# Refining a nanobody against an Acidianus FAD-binding protein

The surface that the nanobody covered on its target, an FAD-binding FR-type domain-containing protein from Acidianus, comprised a helix, an isoleucine-rich strand near the C-terminus and neighbouring loops, one of them acidic. All structures and binding outcomes described here were computed, not measured in a laboratory.

Target sequence: MDAKILSIDKVGDKLIMKLDTKLNFKPGNTIDVIFDNDKRTFSIASSPFEDFLMFATKIRNSAFKQRLSTLKPGDKLSFEGPFEDEFVIKDSDEYVFITKGIGITPIRSMILYLLKDKPKSKIILFYEPDDDGTILFKEDLEKVAKFEKPSADELRPYQDALFYISGMPTNTKEYAKLALDAGGKTGKIIIEPFSGYP

Starting nanobody: QVQLQESGGGLVQPGGSLTLSCAASGYTLVLYIVGWFRQAPGKENEGVAAIDGGDGSTTYADSVKGRFTISRDNAKDTVYLRMNSLKPEDTAIYYCASKPISYGRNAPFKYWGQGTQVTVSS

Numbering runs sequentially along each chain, without an antibody scheme. Initially, binder Leu31 in CDR1 lay between the helix and the strand, while CDR3 residues 100 to 102 followed the strand and the loop leading into it. Binder Tyr103 and Lys110 reached the acidic loop.

1. Tyr103Arg, in CDR3, weakened predicted binding. Arginine still lay against target Glu86 and added a salt bridge to it, but other contacts shifted, and binder Ser102 lost its hydrogen bond to the backbone of target Ile189. The new charge pair apparently did not make up for this, and the starting design remained the running best.

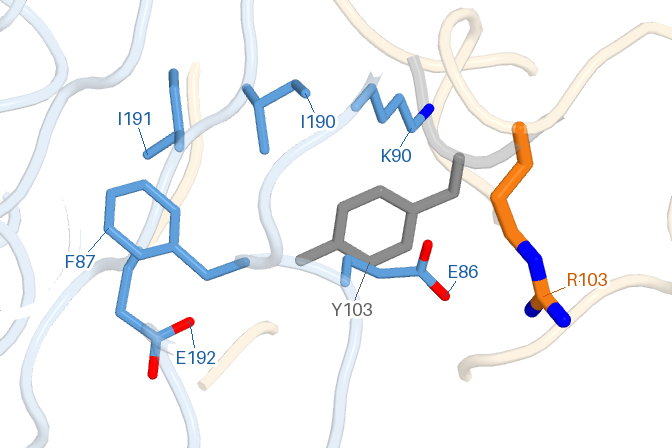
Tyr103Arg near target Glu86 and Phe87, with the old side chain gray, the new one orange and target residues blue. Only one of the repeated predictions is pictured each time, with dashes for its possible hydrogen bonds; the text counts only contacts that most of the models share.

2. With Ile101His, in CDR3, predicted binding was far weaker. Isoleucine had rested against target Thr186, whereas histidine only grazed Thr186 and Gly187, and the hydrogen bond from binder Ser102 to target Ile189 disappeared. A flat, polar ring probably fitted this spot poorly.

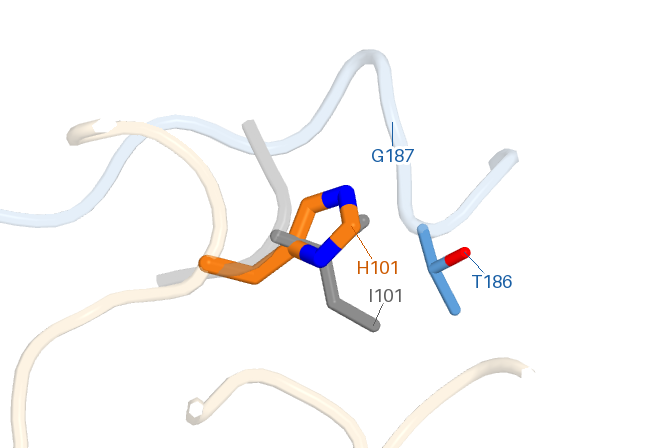
Ile101His beside target Thr186 and Gly187.

3. Pro100Gln, in CDR3, gave stronger predicted binding and was carried forward. Glutamine preserved proline's contact with target Ile191 and added a hydrogen bond to that residue's backbone. This bond plausibly outweighed the lost contact between binder Leu31 and target Ala176.

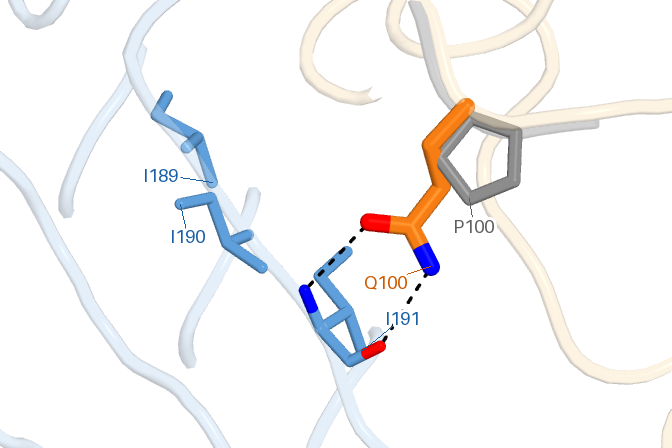
Pro100Gln alongside target Ile189, Ile190 and Ile191.

4. Lys110Arg, in CDR3, left predicted binding about the same and was not kept. In the running best, lysine only brushed target Asp85, while arginine formed a salt bridge with target Glu86. Surface charge pairs compete with water, which may explain the lack of benefit.

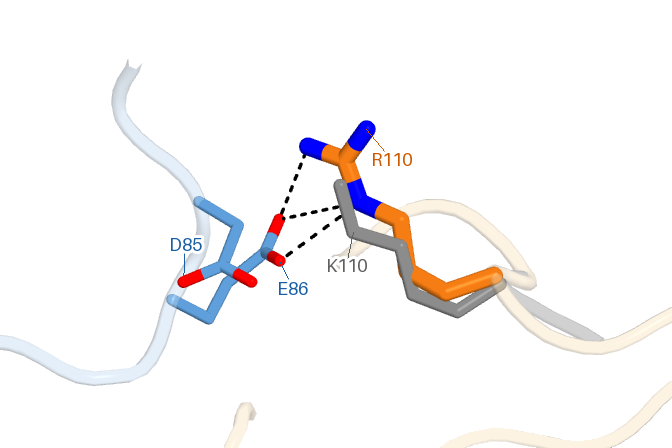
Lys110Arg near target Asp85 and Glu86.

5. Ser102Asp made predicted binding much weaker. Serine had touched target Gly187 and made hydrogen bonds with Lys90 and Ile189. Aspartate traded these for a salt bridge to Lys90, and binder Ile101 and Tyr103 lost their contacts with target Thr186 and Glu86, respectively. The charged group seemed to dislodge this stretch of CDR3.

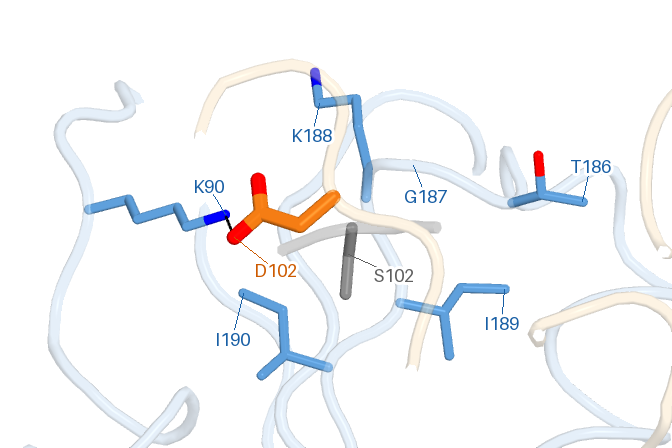
Ser102Asp among target Lys90, Gly187 and Ile189.

6. After Tyr32Met, in CDR1, predicted binding was essentially unchanged, so tyrosine stayed. Its ring had only skimmed target Ile191, and methionine found no lasting contact, suggesting that there had been little to lose.

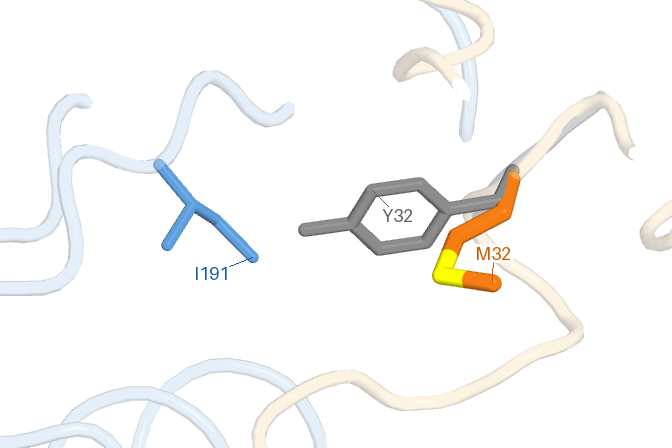
Tyr32Met near target Ile191.

7. Thr28Leu, in CDR1, strengthened predicted binding and joined Gln100 in the running best. Threonine had scarcely reached target Lys173, but leucine settled against Lys173, Ala176 and Lys177 on the helix. Lysine has a hydrocarbon stem beneath its charged tip, so these residues probably offered leucine a nonpolar patch.

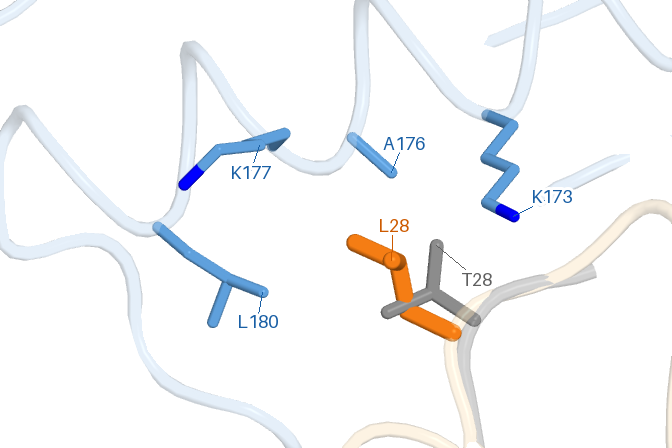
Thr28Leu facing target Lys173, Ala176, Lys177 and Leu180.

8. Ser102Ala made no appreciable difference to predicted binding, and serine stayed in the running best. Alanine still touched target Gly187 but lacked serine's hydrogen bonds and its contact with Ile190, while binder Tyr103 gained a contact with target Phe87. The hydroxyl therefore appeared dispensable.

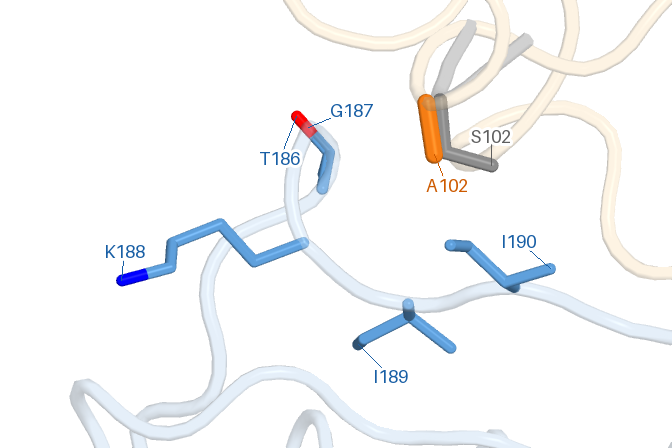
Ser102Ala beside target Gly187, Ile189 and Ile190.

9. Tyr32Lys led to weaker predicted binding and was dropped. Like methionine, lysine gave up the faint contact with target Ile191, so the contacts did not explain why it fared worse. Its positive charge may have been unfavorable here.

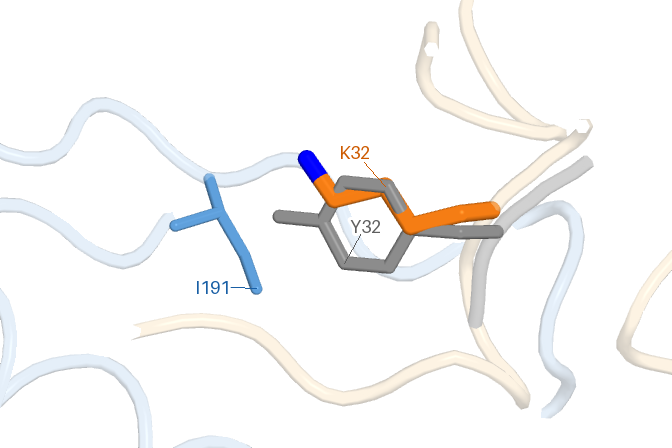
Tyr32Lys near target Ile191.

10. For Ile101Ser, predicted binding was far weaker than for the running best. Serine hardly reached target Thr186, against which isoleucine had fitted. Together with the histidine result, this suggested that the position needed a nonpolar side chain of suitable shape.

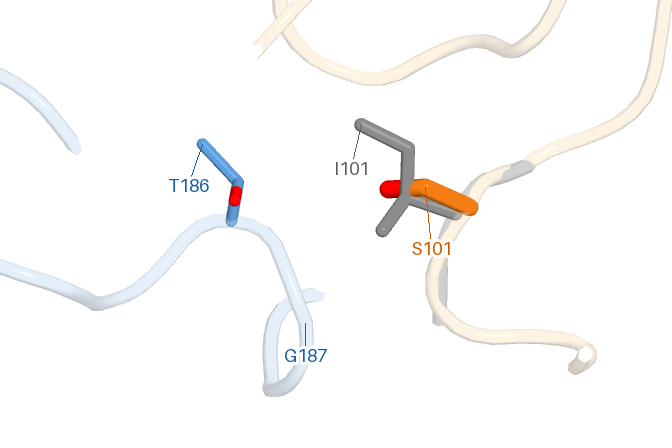
Ile101Ser beside target Thr186 and Gly187.

11. Leu31Met weakened predicted binding, and leucine was retained. Methionine kept the contacts with target Leu180, Thr186 and Ile189 and even added Ile191, so contacts alone did not account for the result. Perhaps its more flexible chain cost more to hold in place.

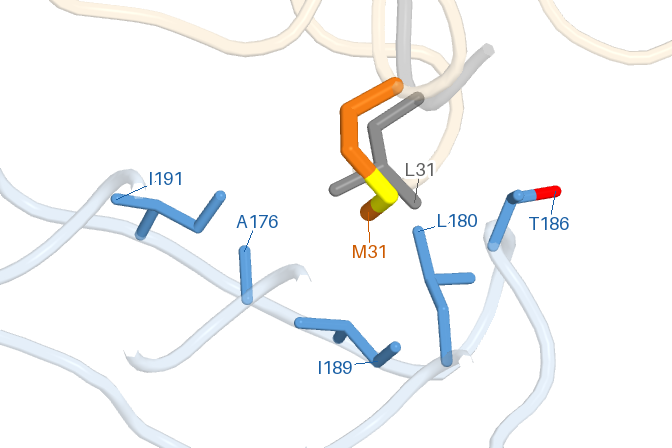
Leu31Met among target Leu180, Thr186, Ile189 and Ile191.

12. Tyr32Phe/Tyr103Leu/Lys110Arg left predicted binding roughly level and was not adopted. Binder Phe32 sat more fully against target Ile191. Leu103 kept tyrosine's contact with target Glu86 but lost its contact with Ile190 and its hydrogen bond to the Ile191 backbone. At binder position 110, salt bridges to target Asp85 and Glu192 gave way to one with Glu86. Gains and losses may have cancelled.

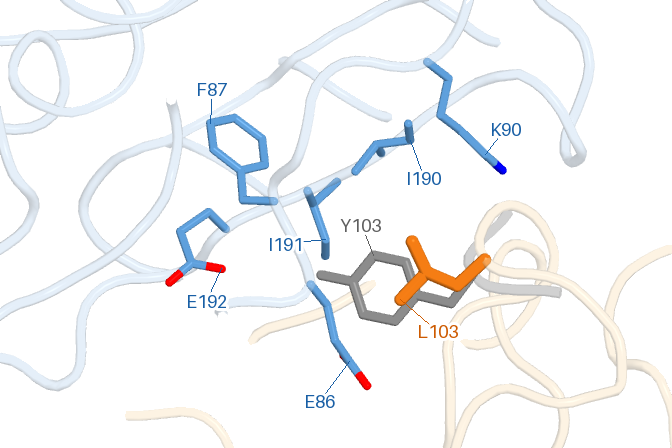
Tyr103Leu near target Glu86, Ile190 and Ile191.

13. With Gln100Phe/Ile101Val/Ser102Gly, predicted binding became much weaker. Phenylalanine touched target Ile191 and Pro193 but lacked glutamine's hydrogen bond, valine still met target Thr186, and glycine kept only the backbone hydrogen bond to target Lys90. The salt bridge from binder Asp77 to target Lys173 also vanished. No single replacement could be blamed.

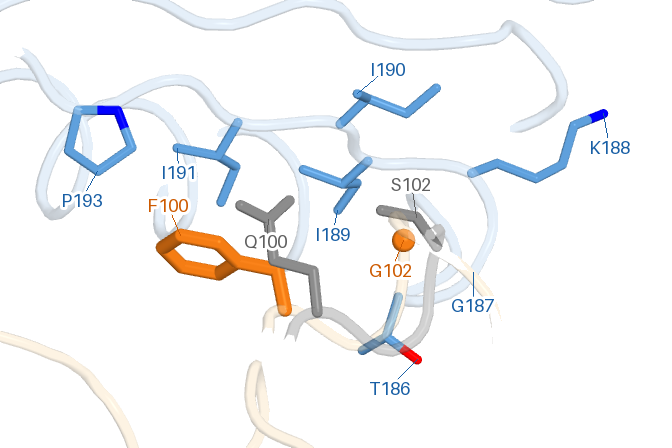
Ser102Gly and Gln100Phe along target Gly187, Ile189, Ile191 and Pro193.

14. Tyr32Phe/Ser102Ala/Phe109Tyr produced stronger predicted binding and became the running best. Binder Phe32 pressed against target Ile191, which tyrosine had only grazed. Ala102 kept target Gly187 and the backbone hydrogen bond to Lys90, but lost serine's links to Ile189 and Ile190. CDR3 position 109 had no stable target contact before or after, although neighbouring Pro108 now met target Glu86. Ser102Ala alone had been neutral, and the gain could not be assigned to any one replacement.

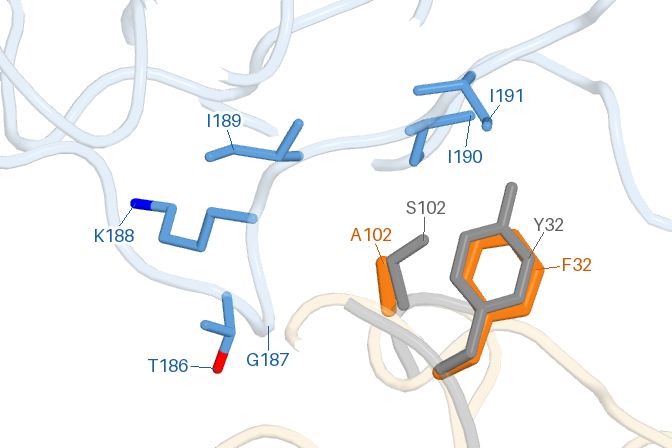
Ser102Ala and Tyr32Phe along target Thr186 to Ile191.

15. Gly26Val/Ala102Asn/Pro108Ile resulted in far weaker predicted binding and was discarded. In CDR1, valine firmed up glycine's marginal contact with target Pro169, and in CDR3 asparagine added hydrogen bonds to target Lys90 and Gly187. However, binder position 108 lost target Glu86, and binder Ile101 came away from target Thr186. That last loss echoed earlier setbacks, though the replacements' separate effects remained unknown.

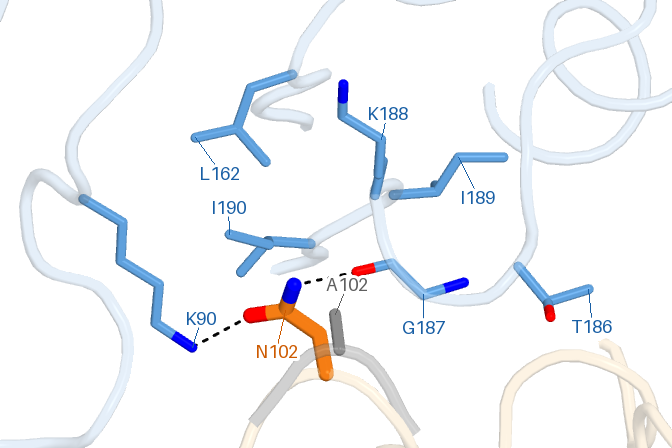
Ala102Asn among target Lys90, Thr186, Gly187 and Ile190.

The best design overall came from trial 14 and carried Thr28Leu/Tyr32Phe/Pro100Gln/Ser102Ala/Phe109Tyr. Its predicted binding was far stronger than that of the starting nanobody, and its interface was modelled with confidence.

Final nanobody: QVQLQESGGGLVQPGGSLTLSCAASGYLLVLFIVGWFRQAPGKENEGVAAIDGGDGSTTYADSVKGRFTISRDNAKDTVYLRMNSLKPEDTAIYYCASKQIAYGRNAPYKYWGQGTQVTVSS

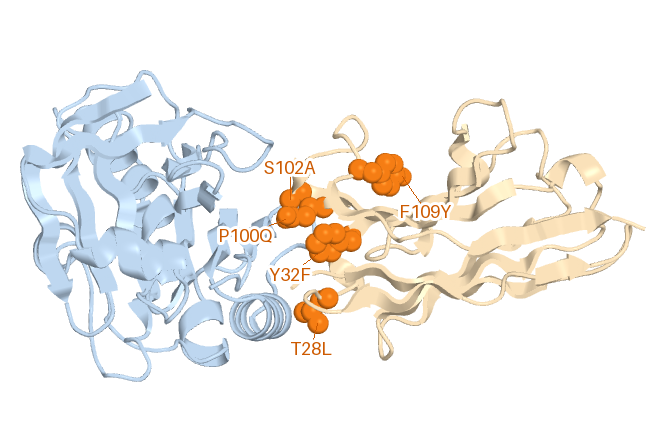
The final complex, with the target pale blue, the binder pale orange and side chains that differ from the start as orange spheres.

Against this target, the predictions favored close nonpolar packing combined with hydrogen bonds involving the backbone. In the binder's CDR1, they favored leucine at 28 against the helix and leucine at 31 between helix and strand. Phenylalanine at 32 met target Ile191, though it was tested only in combination. In CDR3, they favored glutamine at 100 to bond with the strand, isoleucine at 101 against target Thr186, a small serine or alanine at 102, and tyrosine at 103 beside target Glu86. Binder Asp77 and Lys110 supplied the salt bridges.

The predictions disfavored methionine at binder position 31, lysine at 32, histidine or serine at 101, aspartate at 102 and arginine at 103. New salt bridges to target Glu86 or Lys90 brought no improvement, and every design that loosened the contact between binder position 101 and target Thr186 was predicted to bind far more weakly.